Mutations in an antibody Fv against a Streptomyces GntR family transcriptional regulator

Target sequence: MTRPSRAAIIERKIRSGEYPPGTRLPGELTMTHEHKVGPGTVRRALDILRDRGLVVTVRARGSFVYDPLPPAPEM

Starting heavy (HC) and light (LC) chains, each numbered sequentially: VH: EVHLQQSGPELVKPGASVKMSCKTSGYNIDRYPIHWMKQSHGKSLEWIGGILPALNDVTYNQKFKVRATLTVGRSSSTAYMDLRSLTSEDSAVYYCVRDKESSDYLDLVWGAGTTVTVSS VL: DIVLTQSPGSLTVSLGQRATISCRASESLIHDGRNQLHWYQQKPGQSPKLLIYRASNLDFGIPARFNGSGSGTDFALTINPVEADDVATYFCQQDKSVPLTFGGGTKLEIK

Modelled complex:
Amino acid sequence: MTRPSRAAIIERKIRSGEYPPGTRLPGELTMTHEHKVGPGTVRRALDILRDRGLVVTVRARGSFVYDPLPPAPEM
Amino acid sequence: EVHLQQSGPELVKPGASVKMSCKTSGYNIDRYPIHWMKQSHGKSLEWIGGILPALNDVTYNQKFKVRATLTVGRSSSTAYMDLRSLTSEDSAVYYCVRDKESSDYLDLVWGAGTTVTVSS
Amino acid sequence: DIVLTQSPGSLTVSLGQRATISCRASESLIHDGRNQLHWYQQKPGQSPKLLIYRASNLDFGIPARFNGSGSGTDFALTINPVEADDVATYFCQQDKSVPLTFGGGTKLEIK
Repeated sequence: MTRPSRAAIIERKIRSGEYPPGTRLPGELTMTHEHKVGPGTVRRALDILRDRGLVVTVRARGSFVYDPLPPAPEM
Repeated sequence: EVHLQQSGPELVKPGASVKMSCKTSGYNIDRYPIHWMKQSHGKSLEWIGGILPALNDVTYNQKFKVRATLTVGRSSSTAYMDLRSLTSEDSAVYYCVRDKESSDYLDLVWGAGTTVTVSS
Repeated sequence: DIVLTQSPGSLTVSLGQRATISCRASESLIHDGRNQLHWYQQKPGQSPKLLIYRASNLDFGIPARFNGSGSGTDFALTINPVEADDVATYFCQQDKSVPLTFGGGTKLEIK
């Protein structure tokens, strides 16, 4: 894989502190604009991050970065 | 398999408090929100609030905020709702719901409900 | 609070006929290009069961005779053909904003 996935890019922002643990992520529309991708790409990336325990979505309030973060992916 | 086991029926007097439980199994209680819903007999549902234990995040419907308290016992995998200063209008079935969001689906698991009867 | 107004309050149909239930929201339910309106079925003594999510998507295992339509403020649930197993109360629910709110419900009966 020669290009990071959108999920990997967002995870990097989480682990660098650009999206701090325990805080709310930007809305999907905002992230679509910031990342210059389609809304389907953002939604898929968020599904991956939810499955990995990095993000949790609270109905009607948005998506939040989990605290504590799970360990970084292994090989 | 995700399962939510709710506590048994409660018969209480006006002015009392009740604390009902929702024991979860099949997932980590910290990972997803739990909502509490009220349904009076023959009526629709009202959302009381939601709790996300991992972030110590609790959101209440303003209608219930003064009288309801949502908590979680993480070691027991059990969510609780404490409802105070009960009146006959609080007679209802109370549901807990685990809410797992996906872009493709809503993944909801409902408890069977706890019936509360407030009588003088 | 977002108010959801269902009509009719009750509905009686013959087996094999079409039933249509309306839900009108006090404001648009569109968030990030999707309608935040869901339909539930509830039989006496049971927890609600999700039928349709985000206006028009069937939940897993729900028969194709259930159909959701509409957008923004006006939504409908259609059951065609109605079967005996469909005797229940139906309600819509929004999760665009807190507090989460439900329609008043529609009781479906078969004559």

All structures and binding changes described here are computational predictions, not laboratory measurements.

Round 1. Following HC D57L, LC D32E and LC R34Y, the Fv is predicted to bind more strongly, and this variant becomes the current lead. HC L57 trades a salt bridge with target R61 for hydrophobic contact with V58 and F64. LC E32 additionally reaches target G27. LC Y34 gives up a salt bridge with target E28 but hydrogen-bonds to R43, plausibly relieving repulsion between two arginines. Their individual contributions cannot be separated.

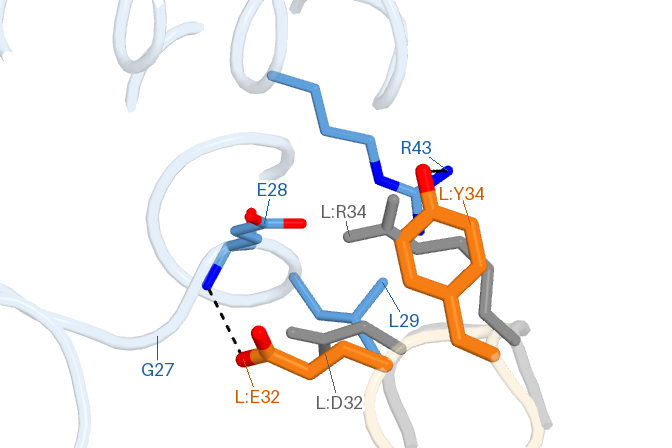
LC D32E and R34Y beside target G27, E28, L29 and R43, with old side chains gray, new ones orange and target residues blue. Each close-up shows one of several predicted models, with close polar atoms joined by dashes; the text follows the consensus of the predictions, so the two can differ.

Round 2. HC R31G with HC Y32M leaves the Fv a much weaker binder in the prediction. Previously, HC R31 hydrogen-bonded to target Y66, while HC Y32 grazed V56 and Y66. The variant cannot be placed reliably, so its contacts offer no explanation.

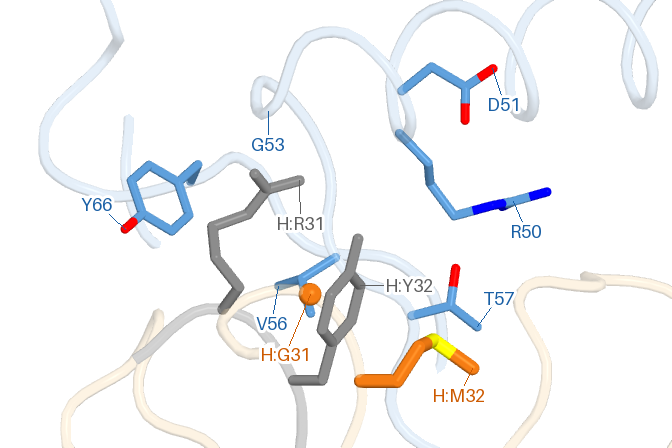
HC R31G and Y32M with target R50, D51, V56 and Y66.

Round 3. Against the current lead, HC S102G is expected to bind tighter, and it is carried forward. Both residues only brush target D47 and R50. Elsewhere, HC L55 meets target G22 and LC Q93 hydrogen-bonds to R59, while HC E101 loses its R59 salt bridge. Glycine may let the loop settle differently, but its own contacts do not explain the gain.

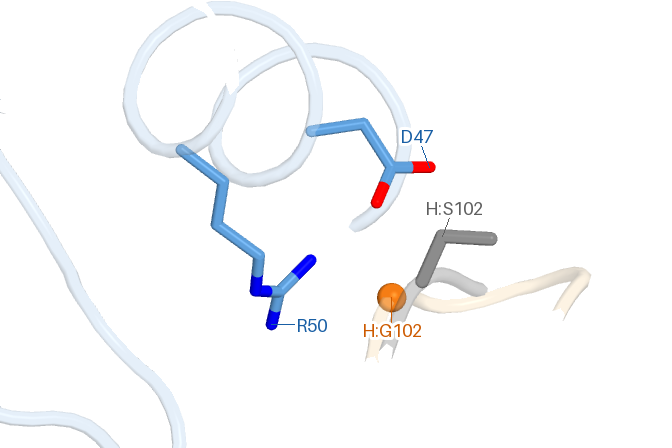
HC S102G near target D47 and R50.

Round 4. HC L57I with HC E101V yields a firmer predicted grip, and both mutations join the current lead. HC I57 keeps target F64 but releases V58. HC V101 lies against target T57 and R59, as the glutamate did, and LC Y34 gains a hydrogen bond to E28. Valine may suit this site better than an acid lacking its salt bridge, though neither mutation is tested alone.

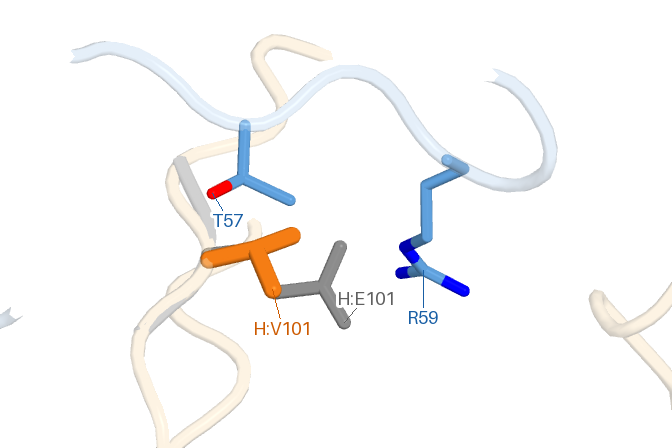
HC E101V beside target T57 and R59.

Round 5. Together, HC I57W and LC D95S are predicted to be highly detrimental. The tryptophan touches target R61 as well as F64. The serine gains a backbone hydrogen bond to target A60 but forfeits the aspartate's salt bridge with R59. Either the lost charge pairing or the added bulk could be responsible.

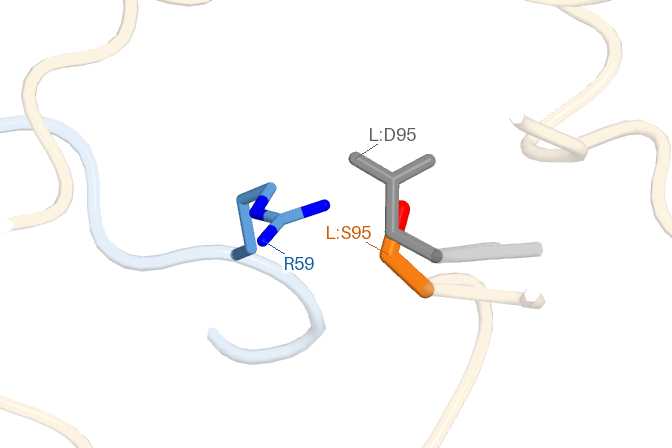
LC D95S beside target R59.

Round 6. LC L100F is computed to be a neutral change, and the current lead stands. Leucine and phenylalanine both rest against target R59, suggesting that the larger ring is accommodated but adds little.

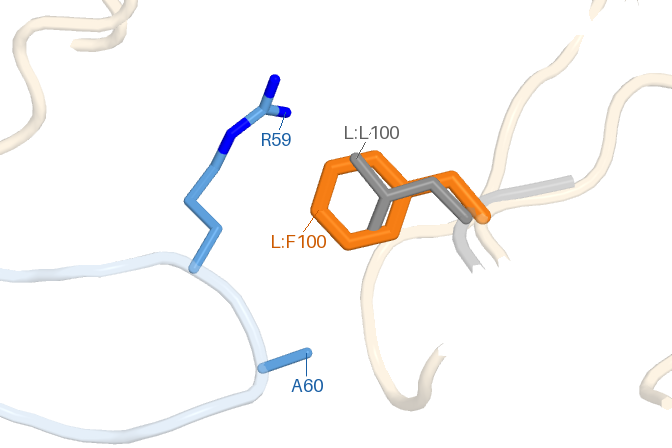
LC L100F with target R59 and A60.

Round 7. With HC T59V and LC E32K, the Fv is expected to bind far more weakly. HC V59 still touches target R61 but lacks the hydroxyl that hydrogen-bonded to it. LC K32 loses the glutamate's hydrogen bonds to the backbone of target E28 and L29. Although lysine might seem a natural partner for E28, it cannot accept bonds from backbone amides, which may contribute to the loss.

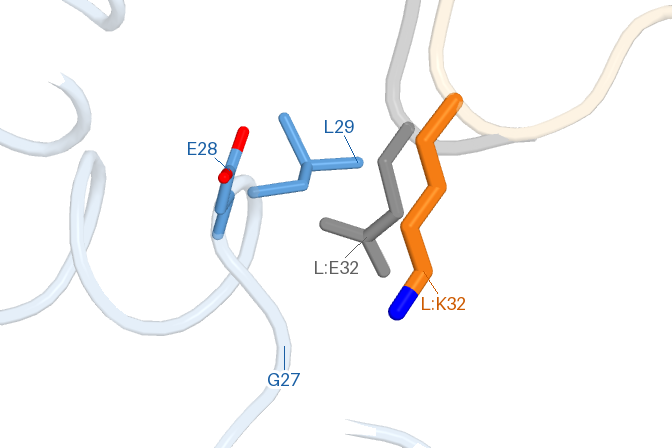
LC E32K near target G27, E28 and L29.

Round 8. HC S103R makes the Fv a weaker predicted binder. Arginine preserves the serine's contact with target R43 and its backbone hydrogen bond to D47, but brings a positive charge close to R44. Repulsion from this arginine-rich helix is a likely cause.

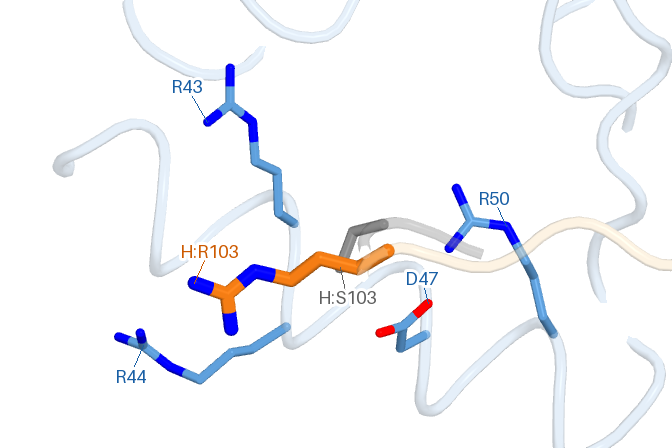
HC S103R among target R43, R44, D47 and R50.

Round 9. The variant combining HC T59Q, LC Y34S and LC D95T is modelled as binding less tightly than the current lead. HC Q59 touches target R61 without the former hydrogen bond. LC S34 appears too short to replace the tyrosine's bonds to target E28 and R43, and LC T95 contacts R59 without a salt bridge. Any of these losses could matter.

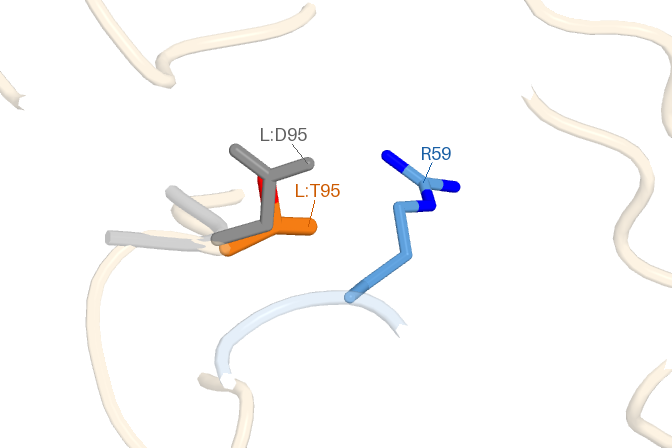
LC D95T beside target R59.

Round 10. HC R31N yields a less firm predicted grip. Asparagine hydrogen-bonds to target Y66, but the arginine's backbone bond and packing against that residue disappear, as do the contacts of LC Y34 with E28 through a hydrogen bond and LC L100 with R59. The long side chain may help seat the whole Fv.

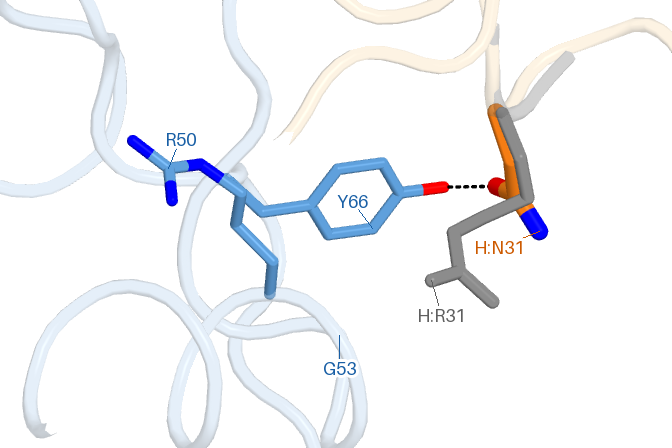
HC R31N with target R50, G53 and Y66.

Round 11. Applied together, HC S103A, HC L106D and LC G33D are predicted to harm binding severely. LC D33 forms a new salt bridge with target R43, but HC A103 loses its R43 contact and D47 hydrogen bond. HC D106, despite its complementary charge, leaves target R59, where leucine had rested. HC P33 and V101 also lose contacts along target T57 to R59, suggesting a shifted pose.

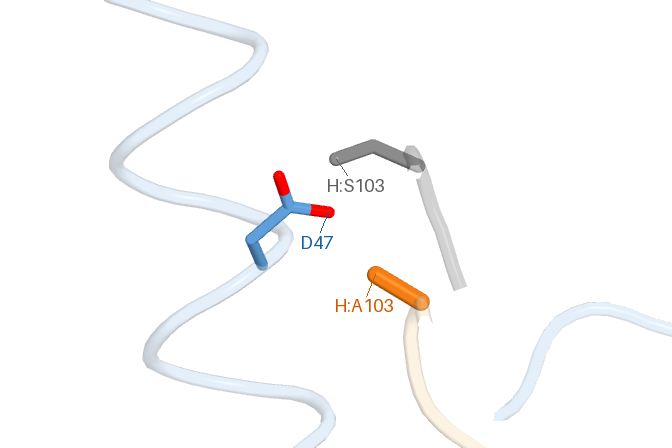
HC S103A near target D47, with the earlier binder laid onto the new pose.

Round 12. HC L52A with HC D104I is a large predicted setback. Alanine only skims target V56, which leucine packed against, while HC position 104 remains at the fringe of target D47. Lost hydrophobic contact is the more visible explanation, though it is not isolated.

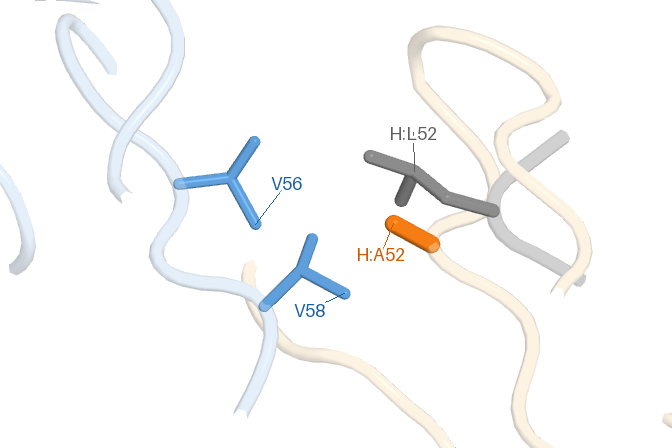
HC L52A near target V56 and V58.

Round 13. After LC E32D, the Fv is expected to bind about as strongly as before, and glutamate stays. Aspartate loses the backbone bond to target R43 but keeps the hydrogen bonds to the E28 and L29 backbone. Either acid seems to serve, hinting that the gain in round 1 came from the other mutations.

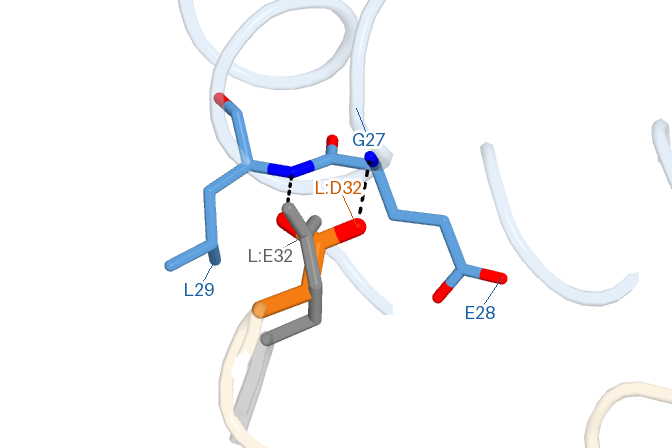
LC E32D beside target G27, E28 and L29.

Round 14. HC R31Y, HC L52I and LC E32V leave a far weaker predicted binder. HC I52 extends from target V56 to V58 and F64, but HC Y31 scarcely reaches Y66. LC V32 abandons the backbone of target E28 and L29 to lie against P39 and R43, and LC Y34 loses both hydrogen bonds. These losses may outweigh the added hydrophobic contact.

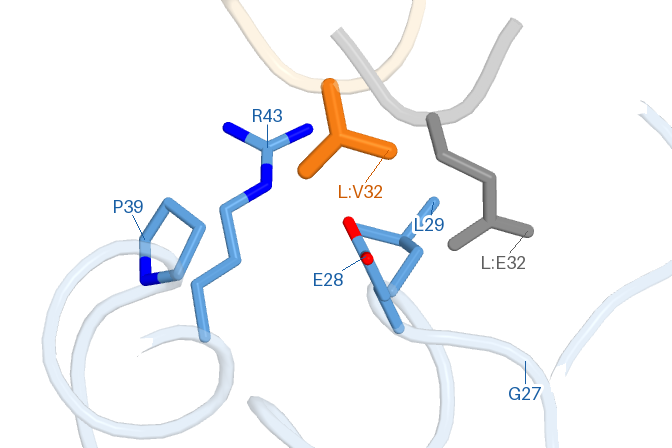
LC E32V with target G27, E28, L29, P39 and R43.

Round 15. The variant bearing HC D99Y, LC Q93R and LC D95Y is computed to bind much more weakly, and no dependable pose emerges. Both aspartates had formed salt bridges with target R59, and LC Q93 lay at its edge. Replacing the acids with bulky rings while adding a positive charge plausibly makes this site inhospitable to R59.

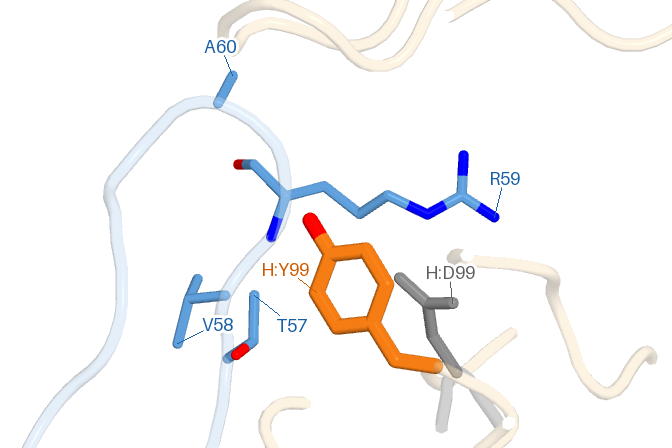
HC D99Y near target T57, V58, R59 and A60, with the variant laid onto the earlier design's pose.

The best design overall comes from round 4 and is predicted to bind far better than the start, with a confidently modelled interface. It carries HC D57I, E101V and S102G, and LC D32E and R34Y.

Final sequences: VH: EVHLQQSGPELVKPGASVKMSCKTSGYNIDRYPIHWMKQSHGKSLEWIGGILPALNIVTYNQKFKVRATLTVGRSSSTAYMDLRSLTSEDSAVYYCVRDKVGSDYLDLVWGAGTTVTVSS VL: DIVLTQSPGSLTVSLGQRATISCRASESLIHEGYNQLHWYQQKPGQSPKLLIYRASNLDFGIPARFNGSGSGTDFALTINPVEADDVATYFCQQDKSVPLTFGGGTKLEIK

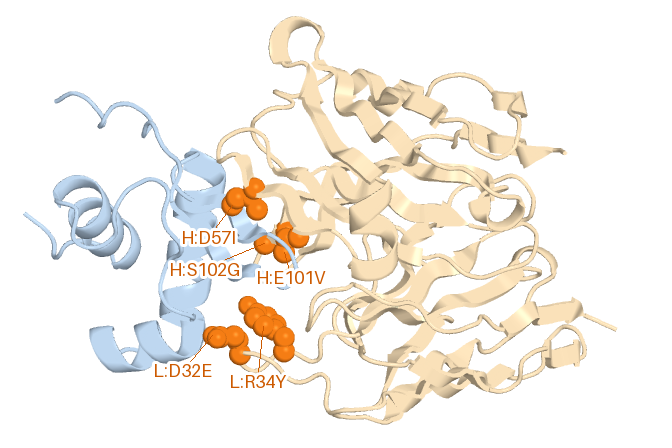
The final complex, with the target pale blue, the binder pale orange and side chains that differ from the start as orange spheres.

For this target, the predictions favor surrounding R59 with acids at HC 99 and LC 95 and nonpolar side chains at HC 101, HC 106 and LC 100. The target's V56, V58, F64 and Y66 appear to suit moderately sized hydrophobic residues at HC 33, 52, 55 and 57, with HC R31 against Y66 and HC T59 bonding to R61. Also favored are an acid at LC 32 for the backbone of target E28 and L29, tyrosine at LC 34 between E28 and R43, and glycine and serine at HC 102 and 103 near D47. The predictions discourage shortening HC R31 or placing a positive charge near target R44. Less certainly, since these changes came in combination, they discourage removing the acids at HC 99, LC 32 and LC 95, or shrinking HC L52.